Editing a nanobody against CheW

The target is the chemotaxis protein CheW from Noviherbaspirillum: MDSANSSREASAALSHTPQISPDRAARRARMRDFQTHLVDRMHAARSGADAHVNGLAVVIGGSRYLLDLKQAGEITTVGAITGVPLTADWFLGLSNLRGNLISIIDLARFQGGESTVIEKDSRVVAFAPALGFNCGLLVSRVLGLRNVAEMTLKNPAAAADNPPWLARHYVDQEAQDWTELDLSLITQDSRFLHVGS

The starting nanobody, numbered sequentially along its chain: QVQLQESGGGLVQAGGSLRLSCAASGYTSSFFIMGWYRQAPGKEREFVAAINSGGRTAYADSVKGRFTISRDNAKNTVYLQMNSLKPEDTAVYYCAAFRIGGRLYAYWGQGTQVTVSS

This is the structural model for those sequences.
């Protein structure tokens, strides 16, 4: 009768609140599988197995962004962050990624929005090693891969006031707006390079 | 190559004092931020104190009023005066230096043991 413990073994340590239902536990399990499968798809896309233009879709500050797969590196959960006092509030500190320290950046806060709340779905998207920066972006969620060729480029004149690293905007087939985030250009931004307060 | 060398650690009785020093070599410009972190066995490395090139300081709540950080910018050296030491201050103390100019660079020393006996 009460063998229900077996049905919640995979999620028992992660969800023990009275509000967590079997449907929520199942969604969390599917989300973890999605993240694992996403890593495999990113490797395939980078190796040329999917030679089409794909972008990594993420949510930052409530907005949808696309990252070039040649610029986005590993995606990890948010580990321990060692704070560095006397730095800007968008510079969250240092975290260990596979034995290397990387800087964790709150891009939402960098852009003047509210600081990103670190929650269960939060992730760190590392910069690809080829960019020469040991940094990672704190994102609210990873939405998977999107094919930019299936989107419609919006009028560039409408984005004239954006910094260079937010130059291209798209609308997908569901009328959702997307902004291309160019990590190679953000590393040249003077505010990004000067983290001291 | 930039190197950070800590000194001044050791064994001290509770209520005693120690002064840590950290000298940076292989770099001629002042680091923007220098500071101290510590790590007790089985625990995460934690912030202790930091000082920027202009002399502004920050301290962990657990050490405020007992520890004083200072620096000599000409020598790229940072000091930590630790007074009223407690057994819970026992840890390996790591010097850290951060240079900000184009990108953030972080340098760490190898650490010096501080042991406070009761």
């Amino acid at each position: 009768m009460d063998s229900a413990n077996s049905s919640r073994e995979a999620s028992a340590a992660l969800s023990h609140t009275p509000q967590i239902s079997p449907d929520r536990a199942a969604r969390r399990a599917r989300m973890r599988d999605f993240q694992t499968h996403l890593v495999d798809r990113m490797h395939a896309a980078r190796s040329g197995a999917d030679a089409h233009v794909n972008g990594l879709a993420v949510v930052i500050g409530g907005s949808r962004y696309l990252l070039d797969l040649k610029q986005a590196g590993e995606i990890t959960t948010v580990g321990a962050i060692t704070g560095v006092p006397l730095t800007a509030d968008w510079f969250l500190g240092l975290s260990n990624l596979r034995g290397n320290l990387i800087s964790i950046i709150d891009l939402a806060r960098f852009q003047g929005g509210e600081s990103t709340v670190i929650e269960k779905d939060s992730r760190v998207v590392a910069f690809a090693p080829a960019l020469g920066f040991n940094c990672g972006l704190l994102v609210s969620r990873v939405l998977g891969l999107r094919n930019v060729a299936e989107m419609t480029l919006k009028n560039p004149a409408a984005a004239a006031d954006n910094p260079p690293w937010l130059a291209r905007h798209y609308v997908d087939q569901e009328a959702q707006d997307w902004t291309e985030l160019d990590l190679s250009l953000i590393t040249q931004d003077s505010r990004f390079l000067h983290v001291g307060s | 190559q930039v190197q950070l060398q800590e000194s001044g650690g050791g064994l001290v009785q509770a209520g005693g004092s120690l002064r840590l020093s950290c000298a940076a070599s292989g770099y001629t410009s002042s680091f923007f931020i220098m500071g101290w972190y510590r790590q007790a066995p089985g625990k995460e490395r934690e912030f202790v104190a930091a000082i920027n090139s202009g002399g502004r300081t920050a301290y962990a709540d657990s050490v405020k009023g007992r520890f004083t950080i200072s620096r000599d910018n000409a020598k790229n050296t940072v000091y930590l005066q630790m007074n009223s030491l407690k057994p819970e201050d026992t840890a390996v103390y790591y010097c850290a230096a951060f240079r900000i100019g184009g990108r953030l660079y972080a340098y760490w020393g190898q650490g010096t043991q501080v042991t406070v006996s009761s």

All structures and changes in binding here were computed, and none was checked by measurement.

1. The first round changed binder Arg56 to Leu and Ala58 to Trp in CDR2, plus Gly102 to Phe and Leu104 to Trp in CDR3. The starting design had no dependable pose, so their original contacts were unknown. The predicted outcome was a loss. The extra hydrophobic bulk produced no settled pose either, and the start remained the incumbent.

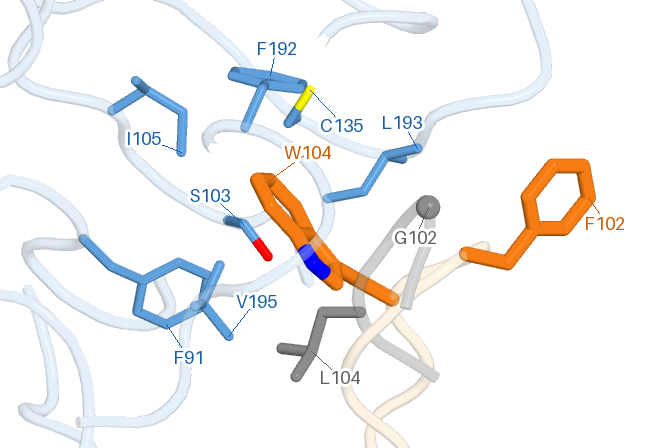
Leu104 to Trp and Gly102 to Phe near target Phe91, Phe192 and Val195, with old side chains gray, new ones orange and target residues blue. Dashes in these pictures mark polar contacts in a single prediction; some don't hold up in repeat predictions, and the text doesn't count them.

2. Next came Phe98 to Thr in CDR3, again with no known contacts. In silico, affinity declined relative to the incumbent. The placement stayed uncertain, so contacts could not explain this, though losing a broad nonpolar ring may have mattered.

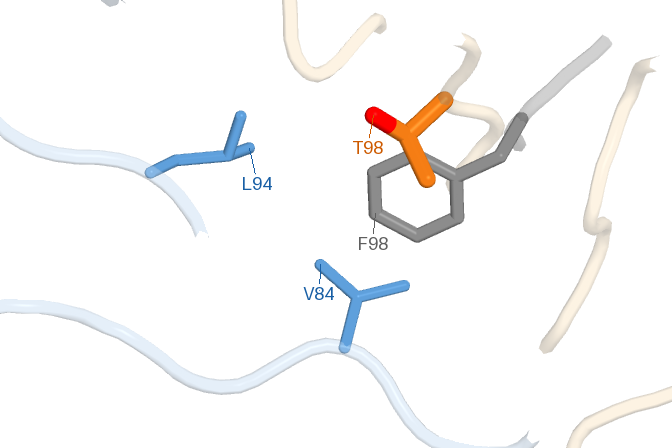
Phe98 to Thr beside target Val84 and Leu94.

3. This round changed Phe31 to Gly in CDR1, whose contacts were likewise unknown. Predicted binding went up, making this the incumbent. The binder now had a usable pose, yet Gly31 made no consistent contact with the target. The benefit was probably indirect, perhaps from removing an obstructing ring or freeing the loop.

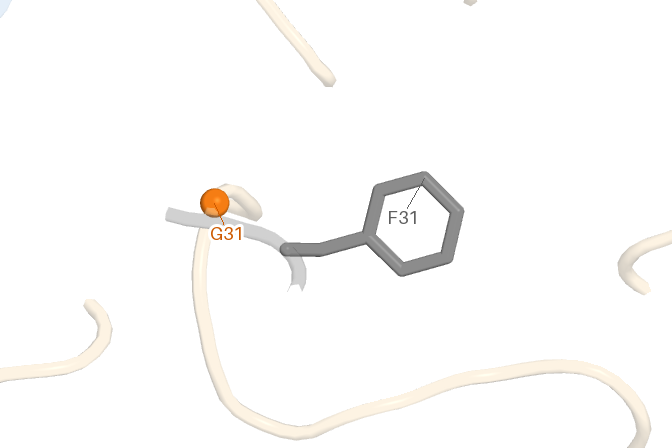
Phe31 to Gly, with no target residue close enough to draw.

4. The edit was Asn52 to Asp in CDR2, where Asn grazed target Leu86 and Ser197. No net effect on binding was predicted, and the incumbent stayed. Asp rested against Leu86, suggesting that a side chain of similar shape fitted here with or without a charge.

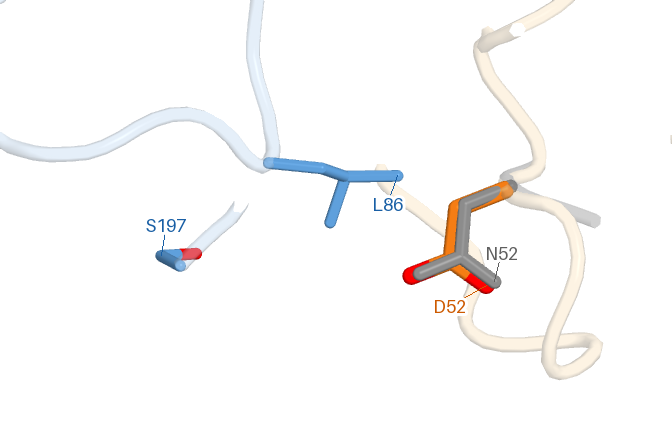
Asn52 to Asp near target Leu86 and Ser197.

5. This round combined Thr57 to Pro, Phe98 to Thr, Gly102 to Ile and Ala106 to Met. Phe98 lay against target Val84 and Leu94. The others made only light contact: Thr57 with target Leu86, Gly102 with Phe133, Asn134, Cys135 and Leu193, and Ala106 with Leu94 and Leu101. The modelled hold became much looser, with no reliable pose. Losing the Phe98 ring was a plausible contributor, given round 2, but was not isolated here.

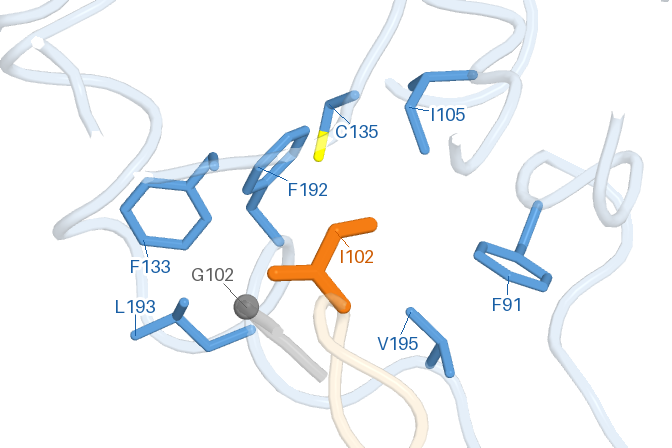
Gly102 to Ile near target Phe133, Cys135 and Leu193.

6. The edits were Arg56 to Tyr, Ala58 to Gly, Phe98 to Pro and Leu104 to Met. On the target, Arg56 hydrogen-bonded to the Ser197 backbone, Ala58 leaned on Leu86, Phe98 covered Val84 and Leu94, and Leu104 brushed Ser103. Against the incumbent, the prediction was a large loss. The pose became uncertain, possibly because several supports were disturbed together.

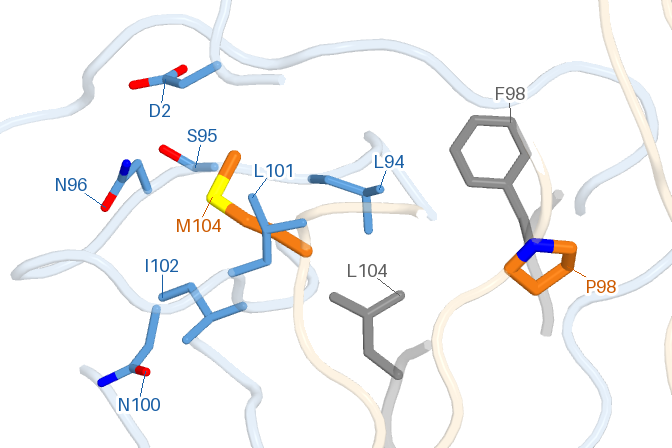
Leu104 to Met and Phe98 to Pro, overlaid on the earlier pose near target Leu94, Leu101 and Ile102.

7. Here the edits were Ala50 to Lys and Ile51 to Lys in CDR2, with Phe98 to Asn and Gly101 to Gln in CDR3. Ala50 and Ile51 skimmed target Leu86, Gly101 skimmed target Leu193, and Phe98 sat on target Val84 and Leu94. Computed affinity fell steeply, and no clear pose emerged. Charged and polar groups probably suited this greasy surface poorly.

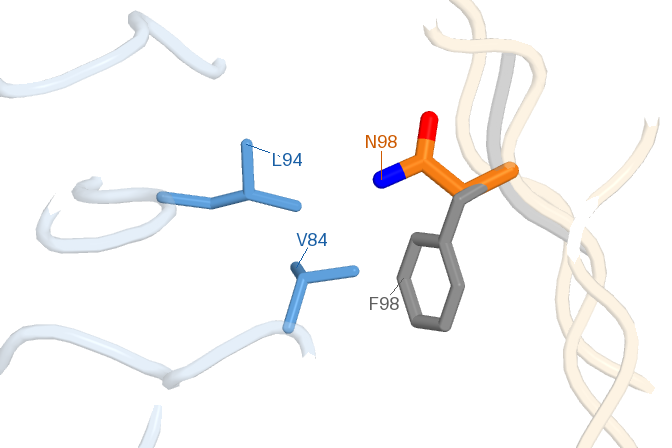
Phe98 to Asn, overlaid on the earlier pose beside target Val84 and Leu94.

8. This round paired Ala50 to Lys with Ile51 to Asp, Ile100 to Leu and Gly101 to Ser. Ile100 pressed against target Val195, while the others had the faint contacts just described. Predicted binding went far down, and the pose was lost despite Phe98 being retained. New charges near target Leu86 were one possible cause among the four edits.

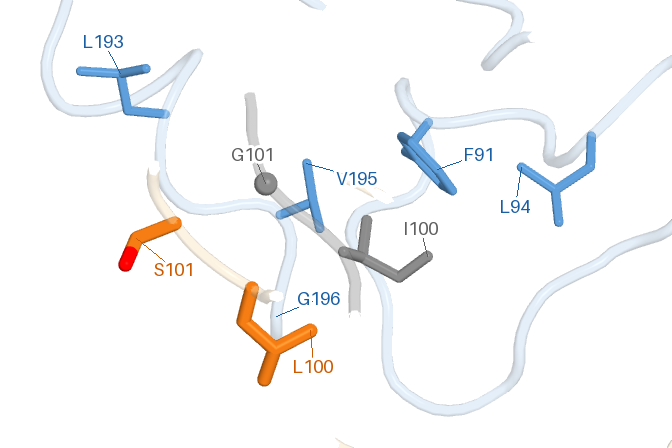
Ile100 to Leu and Gly101 to Ser near target Phe91, Leu193 and Val195.

9. Ala50 to His was tried alone, replacing a methyl group that just reached target Leu86. Severe impairment was predicted, with no trustworthy pose. Together with both Lys variants, this suggested that position 50 had little room for anything large or polar.

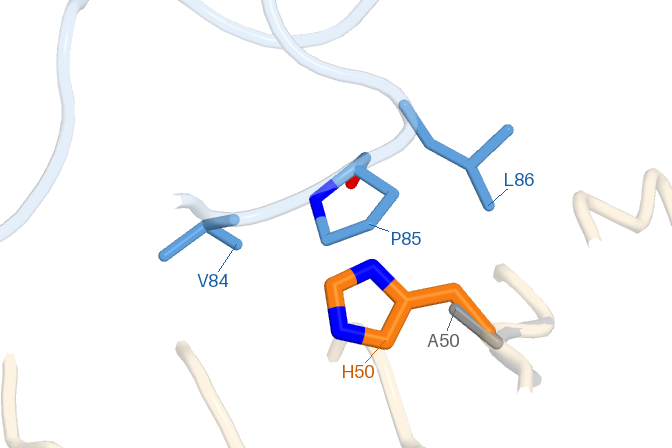
Ala50 to His, overlaid on the earlier pose near target Val84, Pro85 and Leu86.

10. The edits were Asn52 to Asp, Ile100 to Tyr, Gly102 to Pro and Leu104 to Pro. Ile100 sat on target Val195, while Asn52 grazed target Leu86 and Ser197, Gly102 the Phe133 region and Leu193, and Leu104 Ser103. The modelled hold was tighter, and all four edits entered the incumbent. Asp52 met target Leu86, and Tyr100 spanned target Phe91 and Val195. Pro102 lay on target Phe133 and formed a backbone-to-backbone hydrogen bond with Asn134, while Pro104 nestled against target Leu94, Ile102 and Asn134. Binder Ala50 gained contact with target Pro85, although Tyr37 lost its hydrogen bond to the target's Gly83 backbone and Phe98 left target Leu94. Since Asp52 alone had been neutral, the CDR3 edits probably drove the gain, perhaps by stiffening the loop and broadening its nonpolar contact.

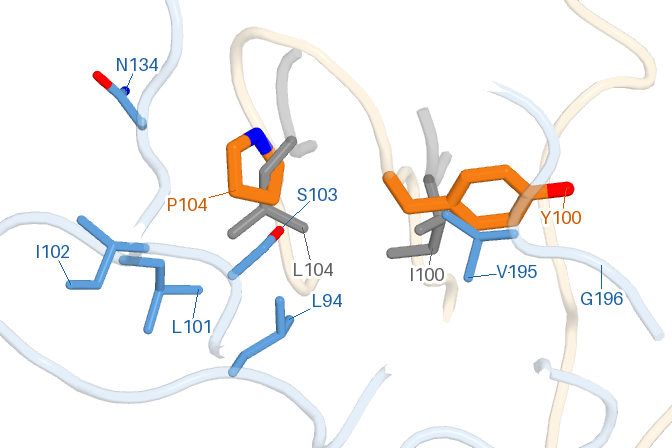
Leu104 to Pro and Ile100 to Tyr near target Leu94, Ile102, Asn134 and Val195.

11. Pro104 to Ala removed the ring lying against target Leu94, Ile102 and Asn134. The predicted outcome was a heavy loss, leaving no dependable pose. Ala offers less surface and more backbone freedom, and either could have been responsible.

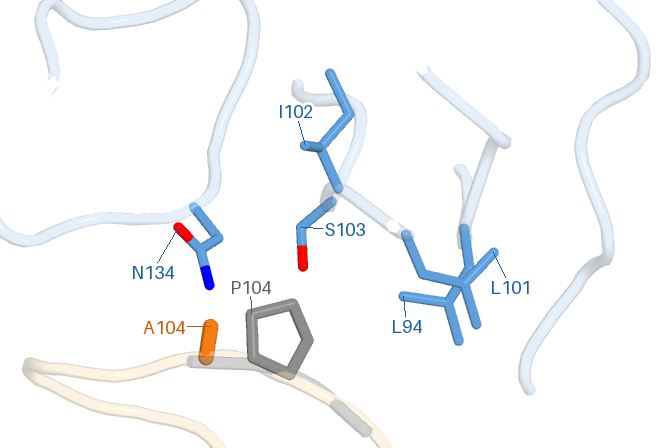
Pro104 to Ala near target Leu94, Ile102 and Asn134.

12. Pro104 to His put a different ring at the same spot. In silico, affinity dropped far below the incumbent's, and the placement was again unresolved. With both smaller and larger replacements faring badly, proline's particular shape or backbone constraint seemed important.

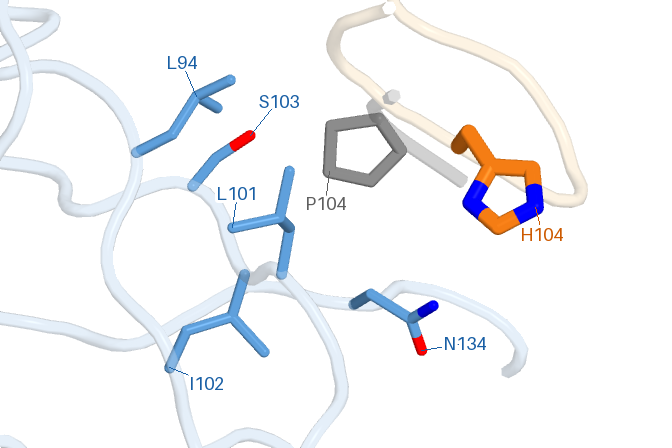
Pro104 to His, overlaid on the earlier pose near target Leu94, Ile102 and Asn134.

13. Pro102 to Leu altered the residue that touched target Phe133 and hydrogen-bonded to the Asn134 backbone. Predicted binding went sharply down, with no settled pose. Hydrophobicity alone was apparently insufficient, and proline may have held its carbonyl in place for that bond.

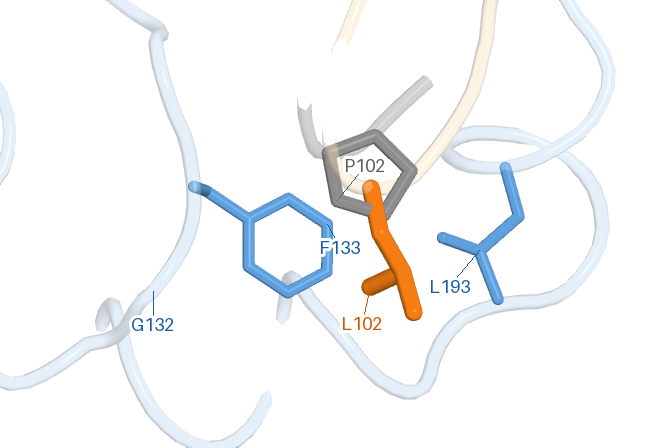
Pro102 to Leu near target Gly132, Phe133 and Leu193.

14. This round combined Ala50 to Lys, Arg56 to Gly, Thr57 to Asp and Tyr100 to Phe. On the target, Ala50 contacted Pro85, Arg56 and Thr57 brushed Leu86, Arg56 also brushed Ser197, and Tyr100 covered Phe91 and Val195. Strong impairment was predicted, and the pose became unreliable. Crowding at position 50 would fit round 9, but the individual effects could not be separated.

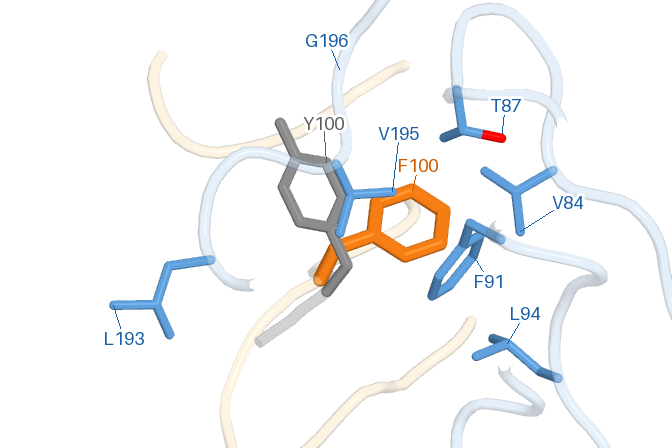
Tyr100 to Phe, overlaid on the earlier pose near target Val84, Phe91 and Val195.

15. The edit was Ala106 to Thr in CDR3, where Ala lightly touched target Leu94 and Leu101. The computed hold was far looser, with no clear pose. Such slight contacts did not explain so large an effect, though a branched, polar side chain may have crowded the leucines or distorted the loop.

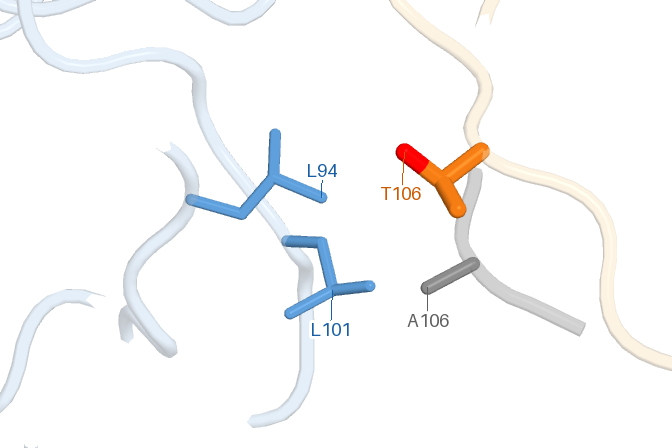
Ala106 to Thr beside target Leu94 and Leu101.

16. Arg56 to Ser shortened a side chain that grazed target Leu86 and Ser197. Compared with the incumbent, the prediction was a loss. Ser kept only a faint contact with Leu86, so arginine's reach or charge may have been useful.

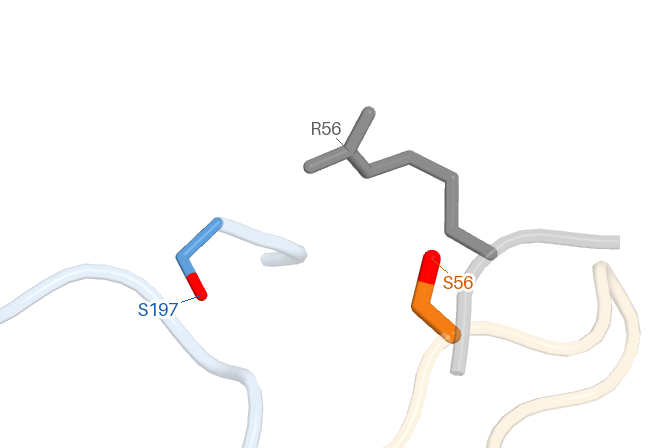
Arg56 to Ser near target Ser197.

17. Tyr100 to Phe, on its own, removed the hydroxyl from the ring lying on target Phe91 and Val195. Computed affinity improved greatly, and this became the incumbent. Phe kept both contacts and added target Val84 and Thr87. The hydroxyl had probably prevented the ring from settling into this largely nonpolar pocket. The loss in round 14 therefore likely came from the accompanying edits.

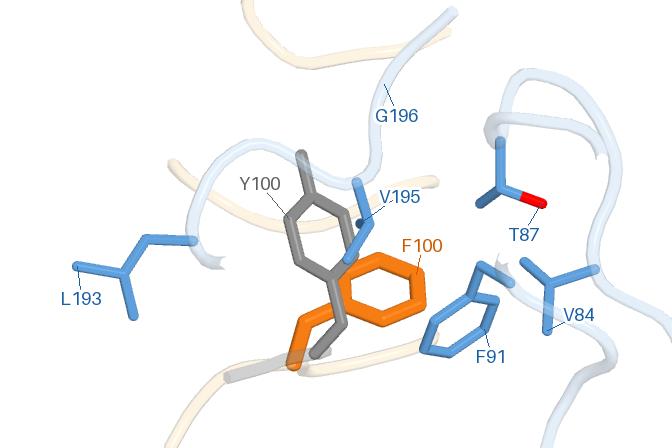
Tyr100 to Phe among target Val84, Thr87, Phe91 and Val195.

18. Pro104 to Tyr replaced the residue resting on target Leu94, Ile102 and Asn134. Predicted binding went down, and the incumbent stayed. The pose shifted, with Tyr contacting target Phe91, Ser103, Phe133, Cys135, Phe192 and Val195 and hydrogen-bonding to the Phe192 backbone. Binder Tyr37 and Phe98 also gained contacts. However, binder Ile33 left target Val84, Ala50 left target Pro85, and Arg56 lost a hydrogen bond to the target's Leu86 backbone. The new contacts apparently did not repay the disruption along that loop.

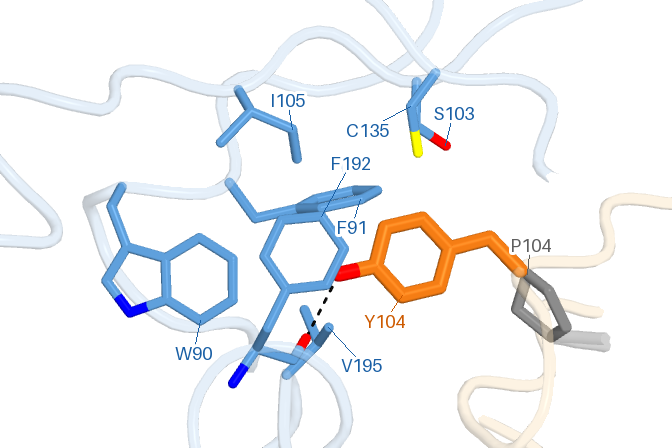
Pro104 to Tyr near target Phe91, Phe192 and Val195.

The best design came from round 17, with a confidently modelled interface and predicted binding far above the start. It carried Phe31 to Gly, Asn52 to Asp, Ile100 to Phe, Gly102 to Pro and Leu104 to Pro: QVQLQESGGGLVQAGGSLRLSCAASGYTSSGFIMGWYRQAPGKEREFVAAIDSGGRTAYADSVKGRFTISRDNAKNTVYLQMNSLKPEDTAVYYCAAFRFGPRPYAYWGQGTQVTVSS

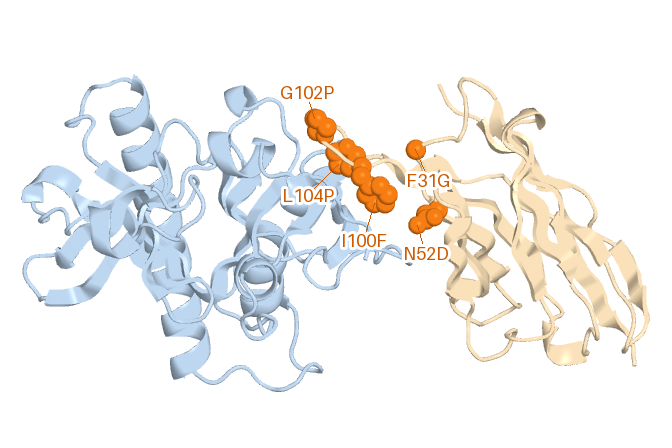
The final complex, with the target pale blue, the binder pale orange and side chains differing from the start as orange spheres.

For this target, the predictions favored a mostly nonpolar interface with a constrained CDR3. Binder Phe100 filled the pocket formed by target Val84, Thr87, Phe91 and Val195. Binder Pro102 met target Phe133 and the Asn134 backbone, while Pro104 fitted against target Leu94, Ile102 and Asn134. The target's Val84 to Leu86 loop was held by binder Ile33 and Phe98 at Val84, framework Phe47 and Ala50 at Pro85, and Ile33, Arg56 and Ala58 at Leu86, with Arg56 adding a hydrogen bond to the backbone.

The predictions also favored Gly over Phe at binder position 31 and alanine at 50 and 106, while 52 accepted Asn or Asp. They argued against larger polar residues at 50 and 106, shortening Arg56, losing the ring at 98, adding a hydroxyl at 100, or replacing either CDR3 proline.